User: What surface does this 63-residue minibinder cover on its target, a blue (type 1) copper domain-containing protein from Bacillota?

Target: MAESPKNSALDEENTQGSQDPPDWSRRQFLFSVGAVTVAGLIGTFGGSTIARAMREVFGSQVETGNIPLYALDYYYIPNYMTWQVGDRITIAFRNRSQSHPGKYHEWVVGRHVNTENTVFGVETQDGFAEDFFDGVHVTLSNPRDVNNFVPNKAIVTYEGPKSLYNIADGGNFSPTLNPGGAVDITFTVPDKPGLWNYGCFVQHYEHYRMGMRGTINIVRA

Starting binder: KQEQFMRLMEQFVDALQKVNAIQKRMAEAGGGGDGSDEDEAELARNAARVAQLKAQLRELRRQ

Predicted complex (target, then binder):
């Protein structure tokens, strides 16, 4: 009999008393043990299993204070957050790429991803048409291995030497980190309620196309 | 409590990356060789660690 999972996240087969299900293999073992979520966390099911795991940890709770944000290859942890207007938050942004070679990753926040019509359909371009950080006062701190930072229309205060941030001109507000890099991003959540997106557009936007993106829901008290 | 959450998140990400590395190694090996049994055992341990850390993070967030 062919090896098969039983349902959307689990094996389709059910048998046997003291044995594993009859259609289990080493690969089905990976899907079953603890944890369909483990295979999904590694991207076997794309982003949907990771999103479910993140909702289990983060839920619908408002995130405030220090909020960890990890860029991996090729996803974020978390890939969704809820913020409340007026809260003071710090995003502790870290690049944990372990690919060979290691990948740099960025965090761009906005709405209406830029696109271009082509003969092959609508294709993702760089960044978002609407930049979340326009007019927002942001403090950057604790830089480590910052590849570059684009302030765009944010009002930025830099802790420590500005040279550590490799400040550049360009598109959206975007910190970009080398592998192992870090930066802390502190601001008061602006009165911009609703759904916002974030993404990584590195490698000619391929990280975004591969699903390296997330969602922020901004609520009023 | 916030420092505990940050520490647990670091451990969670570390465990997740170990699982990812093992699965990548197993996929590249094509499922061959005696090392695949050891990889499956190591994967199971780290997958259990991921699940444990996820449960701890959920509990911390509910308090």

Model: It covers a largely hydrophobic surface where the target's helical Ala53, Met54, Val57 and Phe58 meet the strand residues Pro68, Tyr70 and Leu72, with charges supplied by Glu56, Glu63 and Arg96. Both binder helices lie against it. All structures and outcomes here come from computation, and none reflects a measured affinity.

User: With the starting design as the incumbent, how does M9L+E40A fare?

Model: It comes out behind in the prediction. The binder's Met9, in the first helix, rests against the target's Phe58, Pro68 and Tyr70, while Glu40, in the second, has no stable partner. The mutant cannot be placed reliably, so its contacts are unknown. Position 9 is the likelier cause, though the pair cannot establish that.

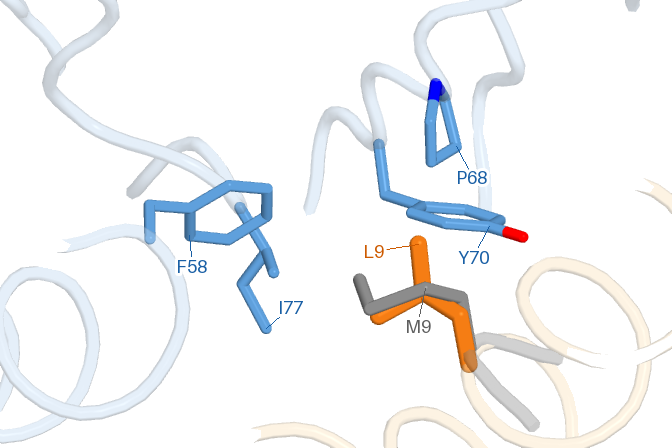
M9L is overlaid on the earlier pose near target Phe58, Pro68 and Tyr70, with the old side chain gray, the new one orange and target residues blue. Each close-up shows one of several predicted models, with close polar atoms joined by dashes; only those that persist from model to model count as bonds in the text.

User: What about M9L alone?

Model: Computed binding goes down again, and the pose is uncertain, so this mutation is enough to do harm. Leucine is hydrophobic too, but shorter and branched. It probably cannot follow methionine's flexible path among the target's rings.

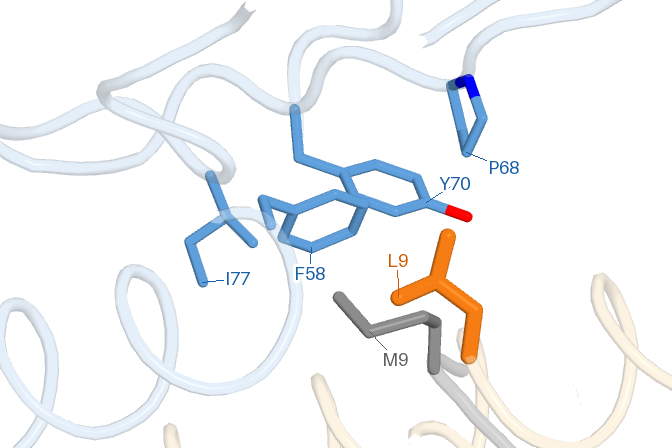
M9L is shown with target Phe58, Pro68, Tyr70 and Ile77.

User: And E10V+E40W?

Model: This mutant falls far behind in the prediction. The binder's Glu10 lies against the target's Tyr70, hydrogen-bonds to it and forms a salt bridge with target Arg96. A valine side chain can make neither polar link, which may explain why no dependable pose emerges. The bulky tryptophan at binder position 40 could also contribute.

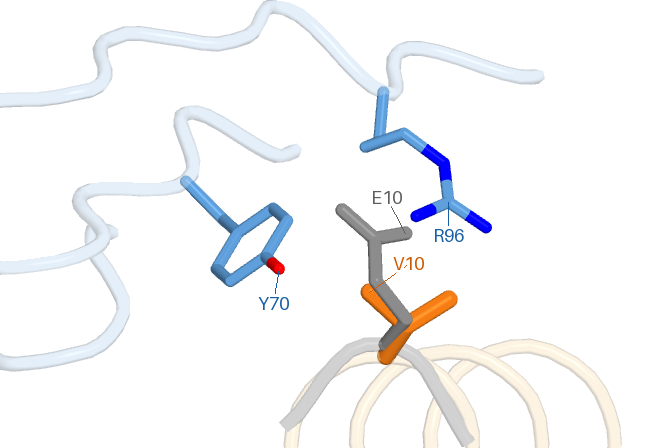
E10V is laid onto the earlier pose beside target Tyr70 and Arg96.

User: What does F5Y+A47K do?

Model: Computed binding stays about level, so the incumbent remains. The binder's Phe5 sits against target Phe58 and Pro68. Tyrosine keeps Pro68 and trades Phe58 for a hydrogen bond to target Glu63. In the second helix, Ala47 grazes target Val38, whereas lysine grazes Phe45. The binder shifts, its Phe12 exchanging target Met54 for Ala53, and the gains and losses may simply cancel.

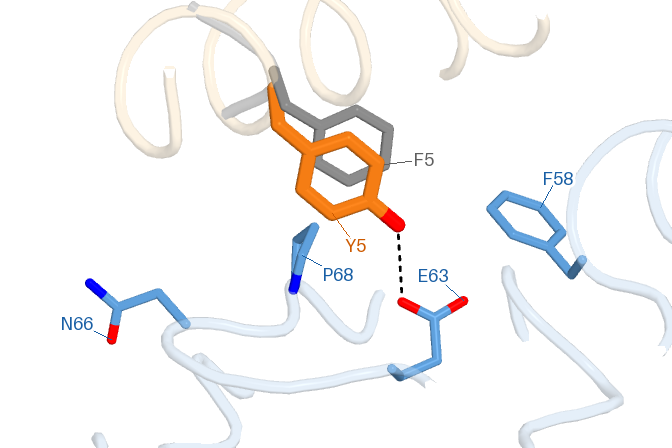
F5Y appears among target Phe58, Glu63, Asn66 and Pro68.

User: How about M9R+R62V?

Model: Computed binding drops sharply, leaving no trustworthy pose. Arginine at binder position 9 brings a charge to the spot where methionine nestles among target Phe58, Pro68 and Tyr70, and burying a charge is costly. The binder's Arg62 only brushes target Gln61, so its replacement seems the lesser suspect.

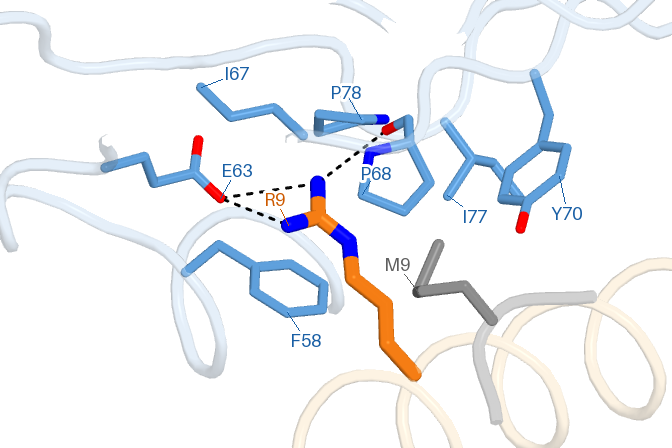
M9R is drawn with target residues including Phe58, Glu63, Pro68 and Tyr70.

User: What happens with R58L?

Model: It comes out far ahead in the prediction and becomes the incumbent. Arg58, in the binder's second helix, forms a salt bridge with target Glu56 and leans on Val57. Leucine gives up the bridge and lies against both residues. The pose adjusts, and the first helix gains contacts: binder Phe5 with target Val57, Met9 with Met54, and Leu16 with Ile50. A compact nonpolar side chain apparently seats the binder better on this target helix.

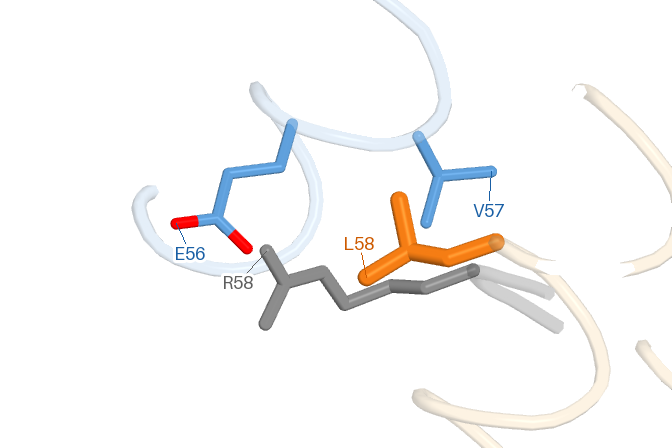
R58L is shown next to target Glu56 and Val57.

User: With Leu58 carried forward, what does A55Q give?

Model: The prediction is essentially unchanged, and the mutation is not kept. The pose moves, but neither alanine nor glutamine at this second-helix position holds a contact with the target.

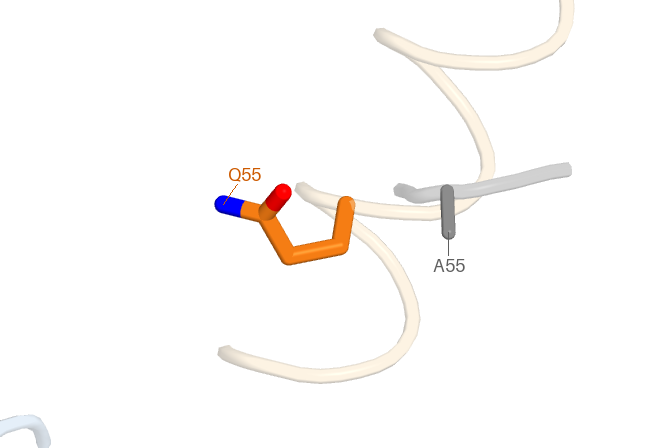
A55Q is shown with no target residue near enough to draw.

User: How does M9L behave on this incumbent?

Model: Computed binding goes down steeply. The binder's Met9 now touches target Met54 as well as Phe58, Pro68 and Tyr70, spanning helix and strand. With leucine the complex has no clear arrangement, again suggesting that shape matters here beyond hydrophobicity.

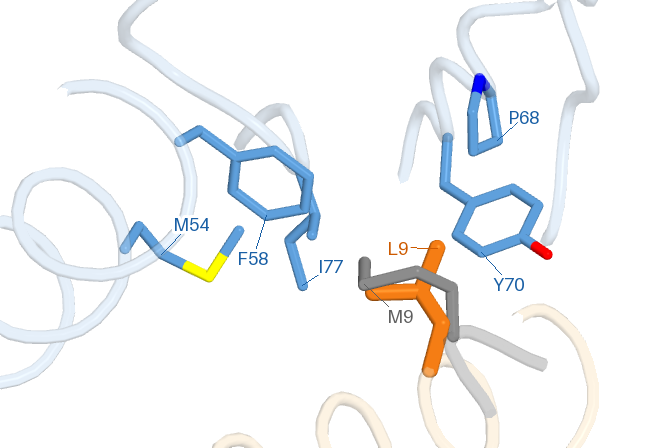
M9L is seen amid target Met54, Phe58, Pro68 and Tyr70.

User: And F5M+E10Q?

Model: The prediction puts it far behind, without a reliable pose. Methionine removes the binder's aromatic ring from target Val57, Phe58 and Pro68. Glutamine could still hydrogen-bond to target Tyr70, but lacks the charge for a salt bridge with Arg96. Either loss, or both, could be responsible.

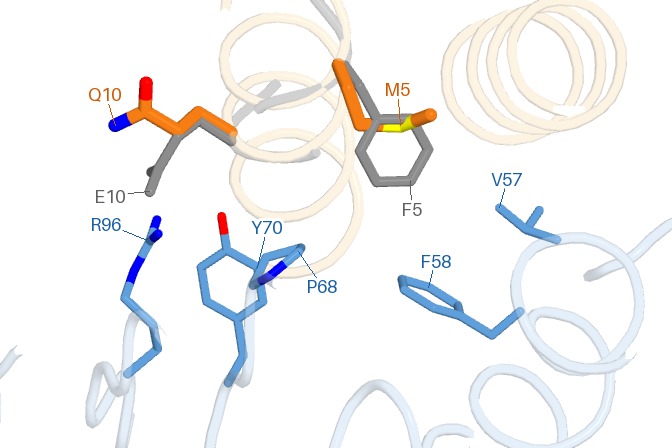
F5M+E10Q is overlaid on the earlier pose with target Val57, Phe58, Pro68, Tyr70 and Arg96.

User: What is the effect of D14Y?

Model: There is a large fall in computed binding. In the incumbent, the binder's Asp14 joins Glu10, a helical turn away, in pairing with target Arg96. Tyrosine removes that charge and adds a big ring. With no settled pose for the mutant, lost attraction and crowding are both plausible.

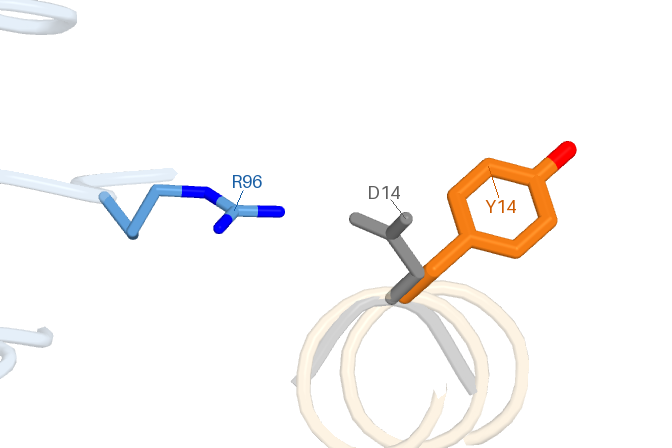
D14Y is laid onto the earlier pose beside target Arg96.

User: Where does F12I+V19I land?

Model: It lands behind the incumbent in the prediction. The binder's Phe12 reaches target Ile50 and Met54, while the smaller isoleucine keeps only Met54. Binder Val19 has no lasting contact, and isoleucine there just skims target Phe45. The shifted pose adds hydrogen bonds, including binder Asn20 to target Tyr75, but separates binder Met6 from target Asn66. The new bonds seem not to repay the lost packing, although the mutations' effects cannot be separated.

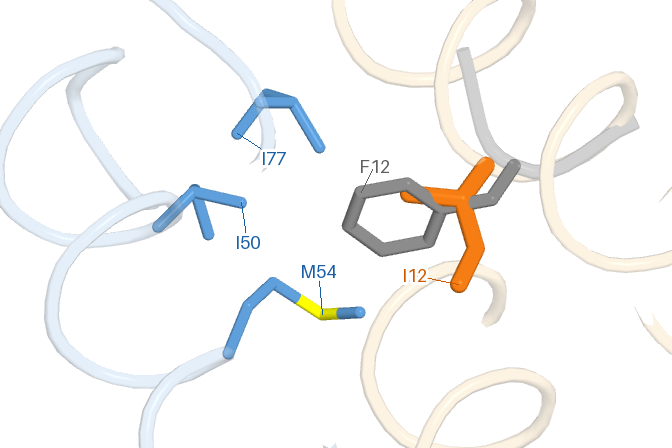
F12I is shown with target Ile50, Met54 and Ile77.

User: How does V13L do?

Model: Computed binding goes down by a wide margin. Val13, on the binder's first helix, fits against target Tyr70 and Arg96. Leucine adds only one carbon, yet no convincing pose results, which suggests a snug site suited to valine's size and branching.

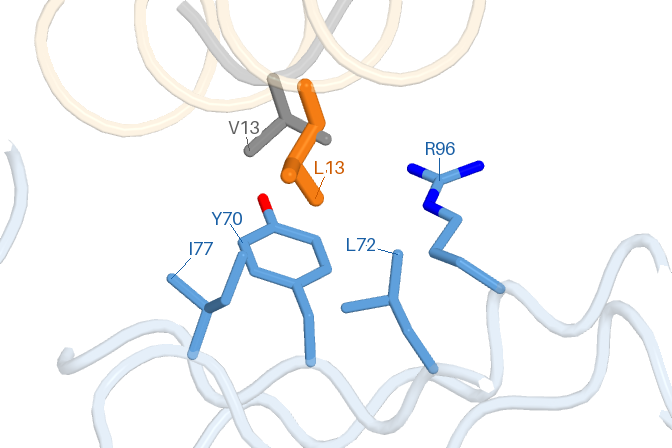
V13L appears beside target Tyr70, Leu72, Ile77 and Arg96.

User: What about M6W+E40Y?

Model: That pair comes out far behind in the prediction, and its placement is unresolved. The binder's Met6 lies along target Asn66 and Pro68, where a rigid tryptophan may not fit. Binder Glu40 has only a glancing contact with target Phe29, but tyrosine there cannot be cleared of blame.

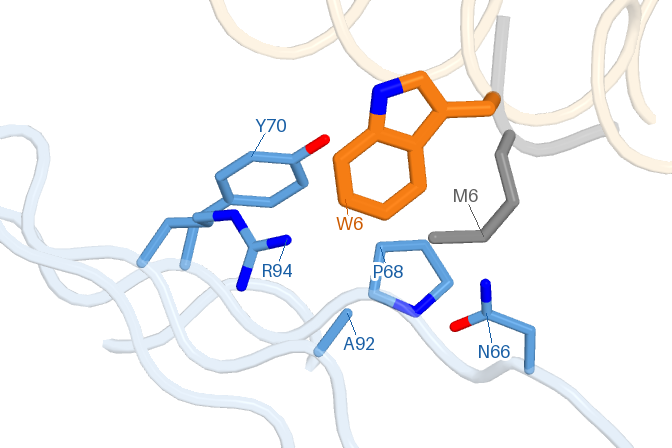
M6W is drawn with target residues including Asn66, Pro68 and Tyr70.

User: And M9L+Q23K?

Model: Computed binding falls heavily, and no firm pose is found. Besides replacing Met9 in its hydrophobic niche, this mutant changes the binder's Gln23, which hydrogen-bonds to the backbone of target Val38. M9L alone already does comparable damage, so little can be learned about the lysine.

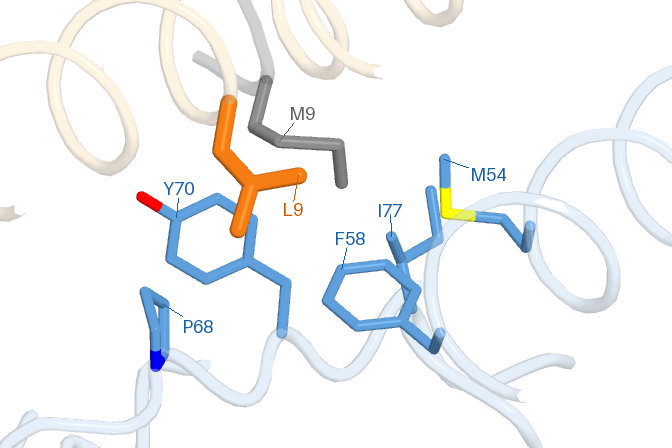
M9L is pictured with target Met54, Phe58, Pro68 and Tyr70.

User: What comes of Q17L+K54H?

Model: Computed binding goes up, and both mutations join the incumbent. The binder's Gln17 lies against target Leu72, Arg96 and Gln98 and hydrogen-bonds to Arg96. Leucine loses the hydrogen bonding but keeps those neighbours, plausibly suiting their nonpolar portions. At binder position 54, histidine gives up lysine's salt bridge to target Glu56, stays against Ala53 and hydrogen-bonds to its backbone. As the pose shifts, binder Gln2 also bonds to the backbone of target Thr64. Neither mutation can take the credit alone.

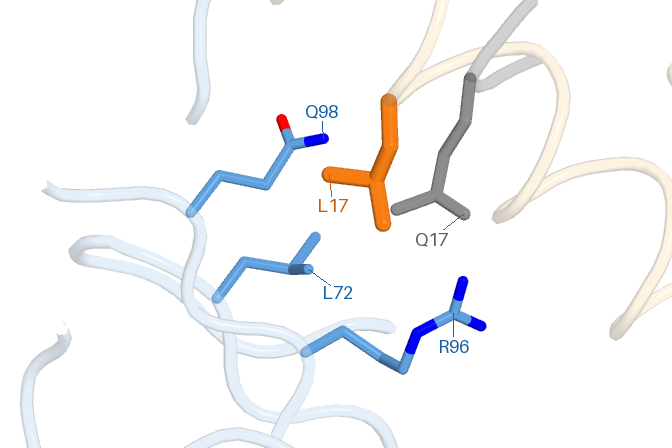
Q17L is shown against target Leu72, Arg96 and Gln98.

User: What does A55Q do in this background?

Model: It ties with the incumbent in the prediction and is left out. Binder position 55 again forms no persistent contact with either side chain.

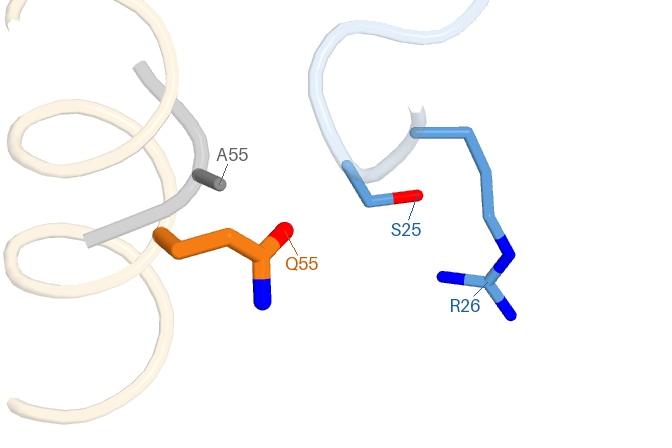
A55Q is drawn with target Ser25 and Arg26.

User: How about A27Q+A55L?

Model: Computed binding holds roughly steady, so the incumbent stays. The pose shifts, but neither binder position, 27 in the first helix or 55 in the second, engages the target consistently before or after. That probably explains their tolerance.

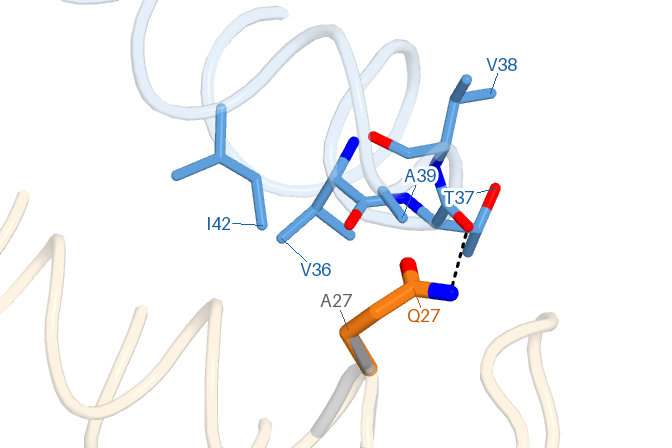
A27Q is shown with the old binder laid onto the new pose, near target Val36, Val38 and Ile42.

User: Which design is best overall?

Model: The one carrying Q17L+K54H+R58L, which comes out far ahead of the start in the prediction and has a confidently modelled interface.

Final binder: KQEQFMRLMEQFVDALLKVNAIQKRMAEAGGGGDGSDEDEAELARNAARVAQLHAQLLELRRQ

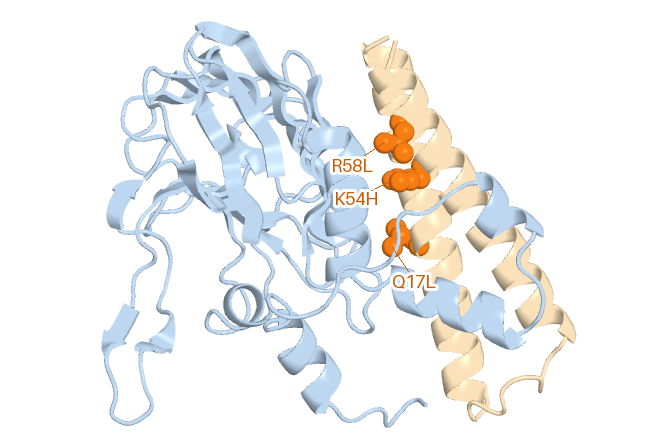
The whole final complex has the target in pale blue, the binder in pale orange and the Q17L+K54H+R58L side chains as orange spheres.

User: What does this target want from a binder?

Model: The predictions favor a closely fitted hydrophobic face on the binder's first helix: flexible Met9 among target Met54, Phe58, Pro68 and Tyr70, and small Val13 against Tyr70 and Arg96. Paired mutations suggest, less firmly, keeping aromatic rings at binder positions 5 and 12 and methionine at 6. Beside that face, they favor acidic partners for target Arg96, namely Asp14 and probably Glu10.

On the second helix, leucine at 58 against target Glu56 and Val57 gives the clearest computed gain, and His54 is favored together with the first helix's Leu17. Both gains surrender a salt bridge to target Glu56, so pairing with that charge appears dispensable. Binder positions 27 and 55 make little difference with the residues tried.

The changes to avoid, by these predictions, are branching or charge at binder position 9, extra bulk at 13 and possibly 6, and loss of the acids facing target Arg96.